# Fitting a minibinder to a bacterial DUF5615 domain-containing protein

How does a helix grip a surface where oily side chains, charges and exposed backbone lie side by side? Covering the oily parts is favorable, but polar groups that lose their water need new partners. This is the problem posed by our target, a bacterial DUF5615 domain-containing protein.

Target sequence: MIRLYLDEDVPETIAMALRLRGYDVITVKEASKKGFTDLKQIQYAASEKRVLFTHNIADFCKIHSDCVNKGYEHSGIIVSKQLPIGVIVKALLRLLSSVNYGNIRNNVIWLSDWIKKEE

Starting binder, 87 residues long: QLVKRAGPFVEKMKEAVKAGGGKMSGEEAALIIVEIVLDELKRQGVKPSQVKMTVPIPKEPVDEEEFELRLKIAMASLKRKIKELRQ

In silico complex, binder last:
Amino acid sequence: MIRLYLDEDVPETIAMALRLRGYDVITVKEASKKGFTDLKQIQYAASEKRVLFTHNIADFCKIHSDCVNKGYEHSGIIVSKQLPIGVIVKALLRLLSSVNYGNIRNNVIWLSDWIKKEE
Amino acid sequence: QLVKRAGPFVEKMKEAVKAGGGKMSGEEAALIIVEIVLDELKRQGVKPSQVKMTVPIPKEPVDEEEFELRLKIAMASLKRKIKELRQ
């Protein structure tokens, strides 16, 4: 089962909703990692084998490119614009039920690609 | 530098965004990204059959900023795949 690390910009209600569905989720605040740079955040997530979820799309796309250029691995990044919490939770549940860690590690996934048109 | 190397494709992207009122369809965005990837493979002397790579099709229209970010991710993936072939 995929484990998540939610960036500081992600509402904690999303973490709560995912935990109610049985997912192992921790936030930057809960890990006491507020103040870490984005690079330190992805390094911490990788050390815990957690997929990072963030609304900070541009910065983490850059971090992914830097990892590729330097030959560094990461545990995967899911990016999303800010959207209604219910939309994000439904899309995350679809994504997490459909893919495994091996497909997510070292990749960037756009959550918007997992949203149904009715949402 | 990416803009300079991909000039004709950048023009095509900008025309599609303008025609769509500031956004282009996900299908058109993915197609232009595939064209850029194929052009880079040709420049590198690598056949498309030698690289197993997918370009996701955005489900919603994308603006210029999102297109550039998606392109950045695709080119990083391509660079990794080419490096693996040449080990």

The binder meets the target mainly through helix 3. All structures and binding effects here are computed predictions, not measurements. Each round mutates the working design, meaning the best so far, and is judged against it.

## The loop and the earlier turns of helix 3

Q: In round 1, would you rate the loop mutation K59R as positive, negative or null for affinity?

A: Null, most likely. Lysine rests against the target's D113. Arginine does too, and adds a hydrogen bond to that residue's backbone, with no predicted benefit. The working design keeps K59.

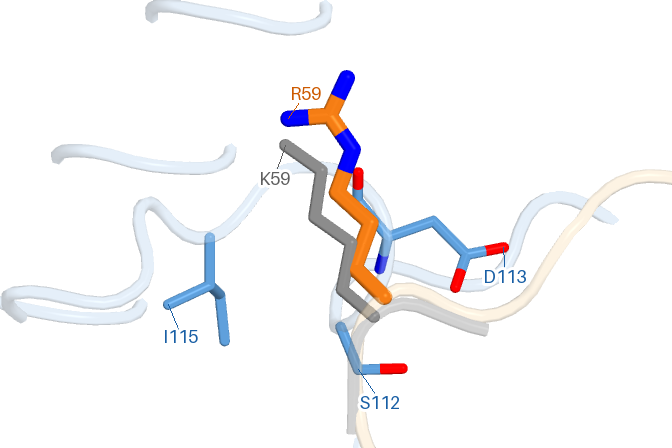
K59R beside the target's S112, D113 and I115, with the old side chain gray, the new one orange and target residues blue. The close-ups each come from a single predicted structure, whose polar contacts are dashed; the text follows the consensus of the predictions, so the two can differ.

Q: Up, down or flat: where does binding go after R70I, on helix 3, in round 2?

A: Down, by prediction. Arginine lies against the target's W110 and forms a salt bridge with its D113. The variant has no reliable bound pose, plausibly because isoleucine lacks both the reach and the charge. R70 stays.

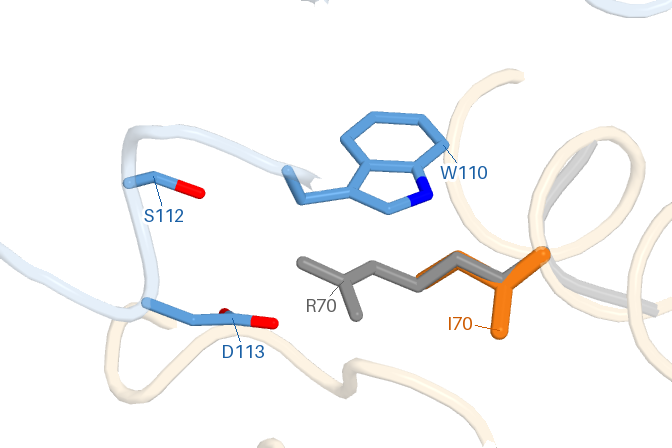
R70I laid onto the working design's pose, near the target's W110, S112 and D113.

Q: Is round 3's I73W, a turn further along, tolerated without loss of affinity?

A: No, affinity is expected to fall. Isoleucine nestles among the target's C61, H64 and V108. With tryptophan the binder cannot be placed confidently, which suggests the double ring is too bulky. The mutation is dropped.

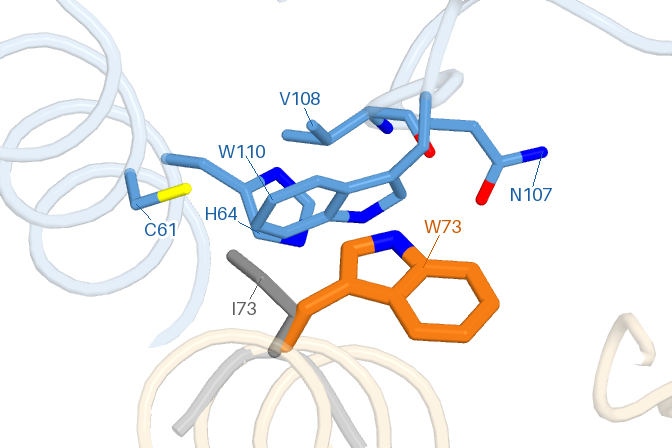
I73W among the target's C61, H64, V108 and W110.

Q: What is your verdict on round 4's helix 3 pair, E66A and L69F: a help, a hindrance or neither?

A: A predicted hindrance, so neither is kept. The binder's E66 forms a salt bridge with the target's K81 and touches its W110, while L69 covers the target's A58, C61 and W110. The variant's pose is uncertain, and the lost charge, the larger ring or both could be responsible.

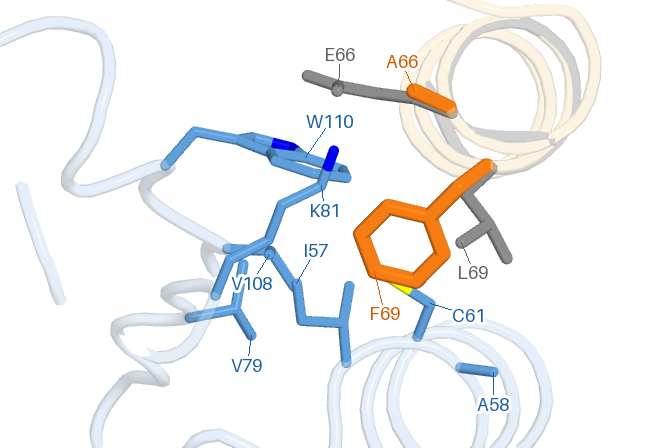
E66A and L69F overlaid on the working design's pose, with the target's A58, C61, K81 and W110.

Q: Should round 5's variant, with R70A and K72H on helix 3, bind worse than the working design?

A: Yes, it is predicted to, and it is set aside. Alanine cannot reproduce arginine's salt bridge to the target's D113, and histidine replaces a lysine that leans on the target's S65. No dependable pose emerges, and this round cannot divide the blame.

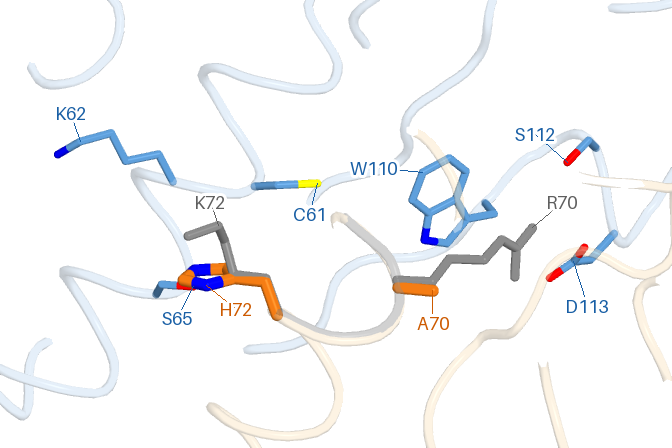
R70A and K72H laid onto the working design's pose, near the target's K62, S65, W110 and D113.

Q: How would you rate I73F in round 6: positive, negative or null?

A: Negative, most likely, so isoleucine remains. With phenylalanine facing the target's C61, H64 and V108, the binder finds no convincing placement. As with tryptophan, the probable trouble is a rigid ring in a small space.

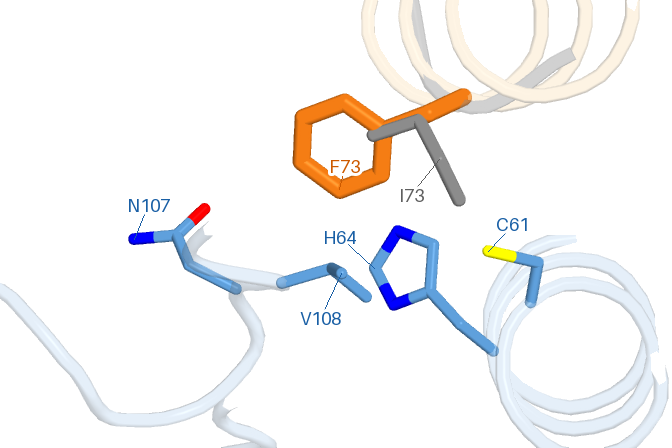
I73F overlaid on the working design's pose, among the target's C61, H64, N107 and V108.

## Along the binding face of helix 3

Q: Does binding go up, down or flat after round 7's K83R, near the helix's far end?

A: Up, as computed, and R83 enters the working design. Lysine has no lasting contact with the target, whereas arginine hydrogen-bonds to the backbone of the target's V68. Arginine is well shaped for such bonds, though a new contact alone does not establish the cause of a gain.

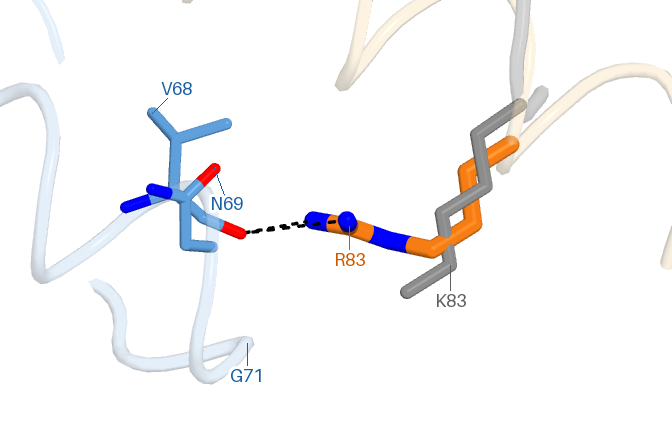
K83R beside the target's V68, N69 and G71.

Q: In round 8, is I73V tolerated without loss of affinity?

A: Yes, and predicted affinity even improves greatly, so V73 is carried forward. Valine, one carbon smaller, still touches the target's C61, H64 and V108, and now meets its W110 too.

Elsewhere, the binder's S77 gains a hydrogen bond to the target's H64, and K79 settles against the target's V68. The binder's R80 trades a backbone hydrogen bond at the target's N106 for one at its Y72, while the binder's E66 and L69 leave W110. The smaller side chain seems to let the whole helix seat differently.

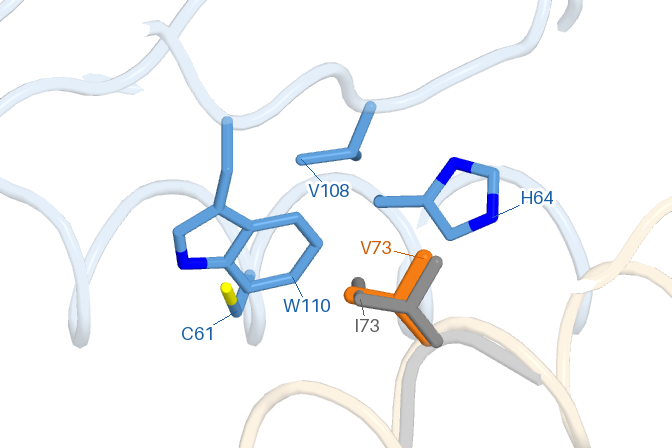
I73V among the target's C61, H64, V108 and W110.

Q: Round 9 combines P58N in the loop with R70N. A help, a hindrance or neither?

A: A large hindrance, by prediction, and both are discarded. Proline only grazes the target's D113, whereas arginine pairs with that charge and covers the target's W110. The variant lacks a trustworthy pose. Short, neutral asparagine is probably a poor substitute for arginine, but losing the loop's rigid proline may also matter.

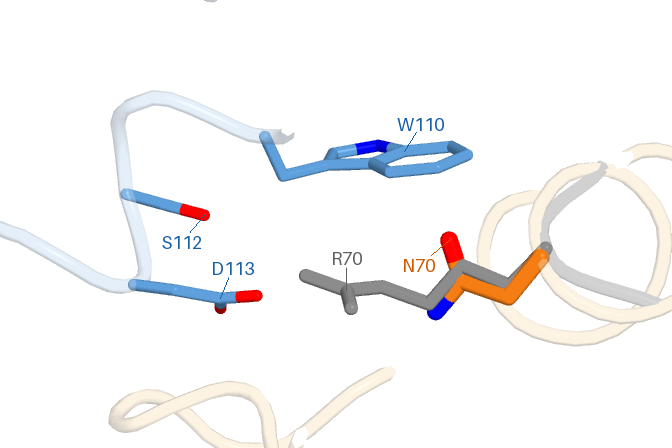
R70N laid onto the working design's pose, near the target's W110, S112 and D113.

Q: Should round 10's R70S variant bind worse than the working design?

A: Yes, far worse in the prediction, so arginine stays. Serine is polar, but seems too small to cover the target's W110 and has no charge for its D113. The binder's placement again becomes uncertain.

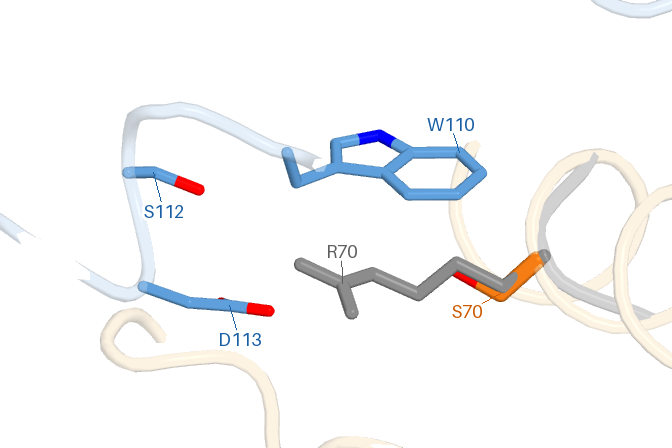
R70S overlaid on the working design's pose, with the target's W110, S112 and D113.

Q: Is V73R, in round 11, positive, negative or null for affinity?

A: Strongly negative, most likely, and valine is retained. The variant has no reliable pose. Arginine would bring both bulk and charge into valine's niche among the target's C61, H64, V108 and W110, which probably accommodates neither.

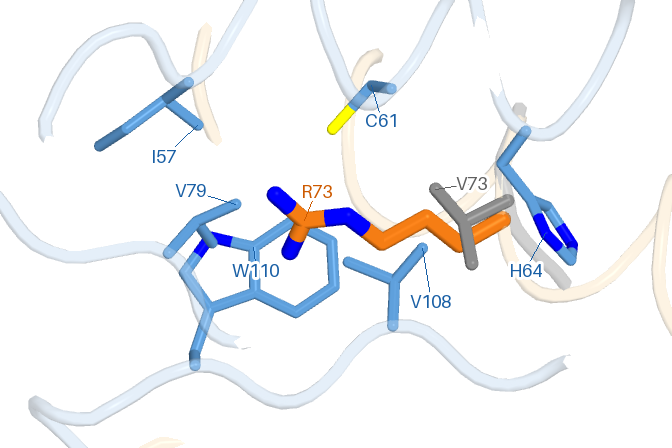
V73R laid onto the working design's pose, among the target's C61, H64, V108 and W110.

Q: Up, down or flat: binding after S77Y in round 12?

A: Sharply down, as modelled, so S77 stays. Serine's hydrogen bond to the target's H64 disappears, and tyrosine merely brushes the target's N107. The binder's V73 loses the target's W110 while E66 and L69 regain it. The binder's R80 gives up hydrogen bonds to the target's Y72 backbone and N106 side chain, returning to the N106 backbone. The large ring appears to undo much of round 8's reseating.

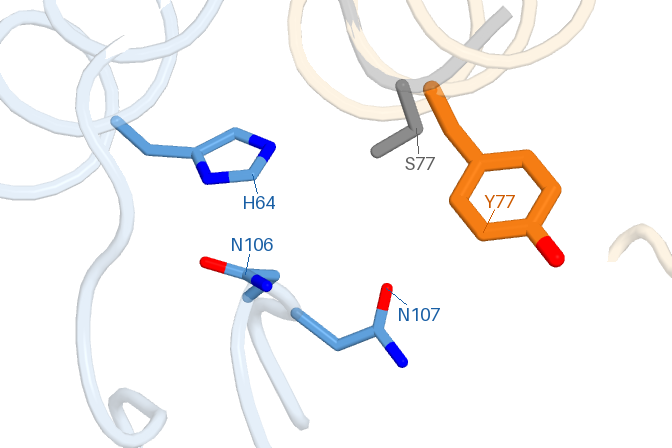
S77Y beside the target's H64, N106 and N107.

Q: Is R70A on its own, in round 13, tolerated without loss of affinity?

A: No, a large loss is predicted, and the mutation is dropped. Alanine removes the atoms that meet the target's W110 and D113, and no convincing pose remains. R70A could therefore account for round 5's result, though the effect of K72H is still unknown.

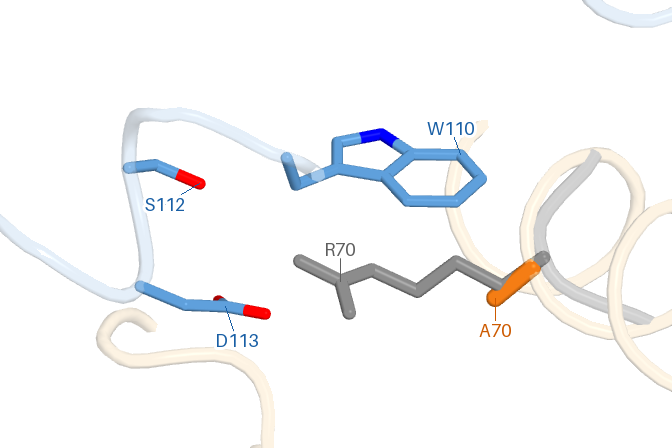
R70A overlaid on the working design's pose, near the target's W110, S112 and D113.

Q: Your verdict on round 14's K72L: help, hindrance or neither?

A: A predicted help, and L72 joins the working design. Lysine by now only skims the target's C61, K62 and S65, whereas leucine fits against all three. A branched, uncharged side chain probably covers this stretch of target helix better, and may also avoid repulsion from its K62.

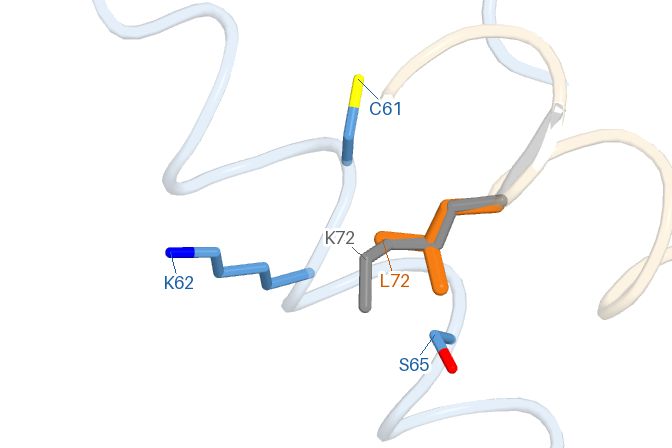
K72L beside the target's C61, K62 and S65.

## Helix 2, behind the interface

Q: Should round 15's variant, carrying L31K and I36A on helix 2, bind worse than the working design?

A: No, it is expected to bind better, and both mutations are kept. Neither position holds a contact with the target before or after, and the binder's L72 loses its contact with the target's C61. The contacts do not explain the gain, and neither mutation can be credited alone.

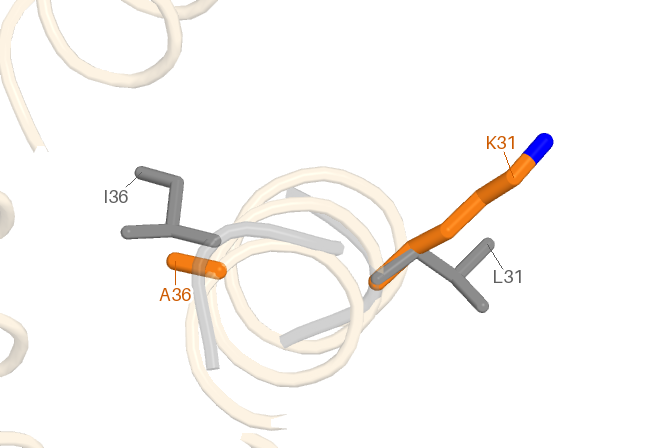
L31K and I36A, with no target residue close enough to be drawn.

Q: How do you rate Q44E, also on helix 2, in round 16: positive, negative or null?

A: Null, most likely. Neither glutamine nor glutamate steadily engages the target, so the new charge has no evident partner there. Q44 remains.

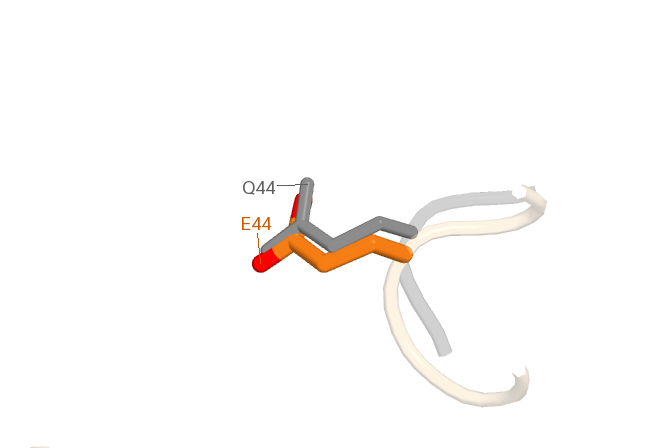
Q44E, with no target residue near enough to show.

## The far end of helix 3

Q: After R83S in round 17, is binding up, down or flat?

A: Flat, by prediction, and the working design is unchanged. Serine gives up the hydrogen bond to the target's V68 backbone and makes no lasting contact in its place, which suggests that the bond matters little here.

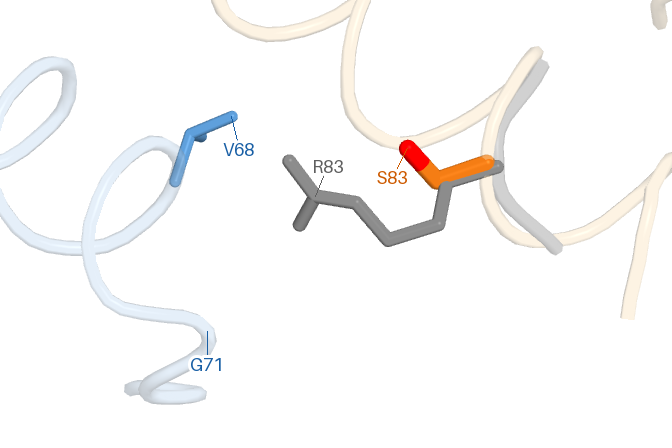
R83S beside the target's V68 and G71.

Q: Is round 18's R83V tolerated without loss of affinity?

A: Yes, with predicted affinity about the same, so R83 stays. Valine also loses the bond to the target's V68. Since both a polar and an oily replacement do without it, that bond is a doubtful explanation for round 7's gain.

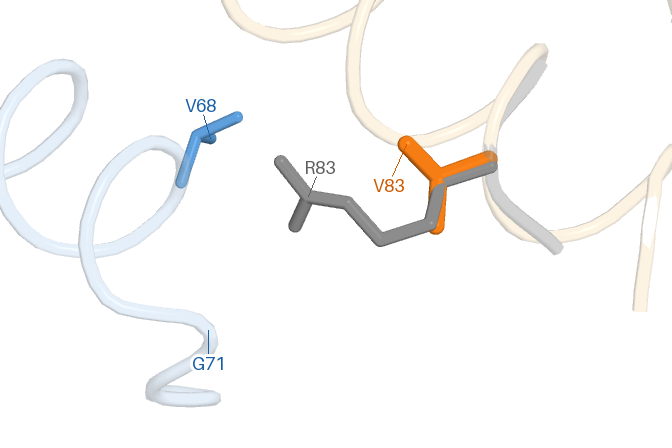
R83V beside the target's V68 and G71.

## The interface as a whole

The best design carries L31K, I36A, K72L, I73V and K83R, and is predicted to bind far better than the start, with a confidently modelled interface.

Final binder: QLVKRAGPFVEKMKEAVKAGGGKMSGEEAAKIIVEAVLDELKRQGVKPSQVKMTVPIPKEPVDEEEFELRLLVAMASLKRKIRELRQ

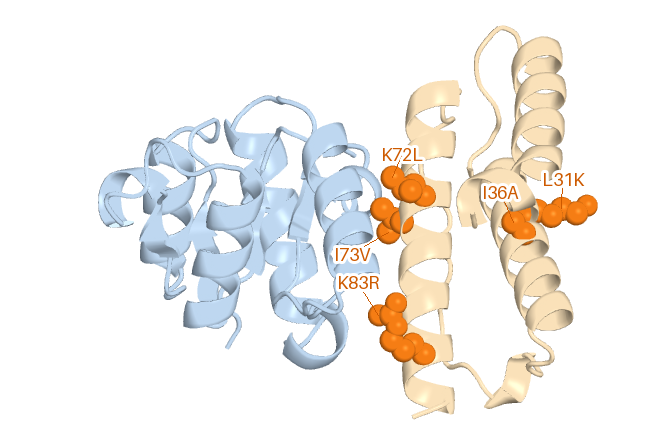
The whole final complex, with the target pale blue, the binder pale orange and side chains that differ from the start as orange spheres.

The predictions favor a helix with arginine at binder position 70, where it can lie on the target's W110 and pair with its D113. They prefer small, nonpolar valine at 73, against the target's C61, H64, V108 and W110, and little serine at 77, hydrogen-bonded to its H64. At 72, leucine does better than lysine.

The binder's L69 and A76 add nonpolar contact, and its K79 and R80 hydrogen-bond to the target's N69 and Y72 backbone respectively, though none is mutated alone. The binder's E84 sits near the target's like-charged E73, an untested possible liability. Binder position 59 accepts lysine or arginine, and 83 accepts arginine, serine or valine.

Above all, the predictions favor leaving the center of the binding face uncrowded and its salt bridge intact: avoid aromatic rings or arginine at 73, tyrosine's bulk at 77, and shorter, neutral replacements for R70.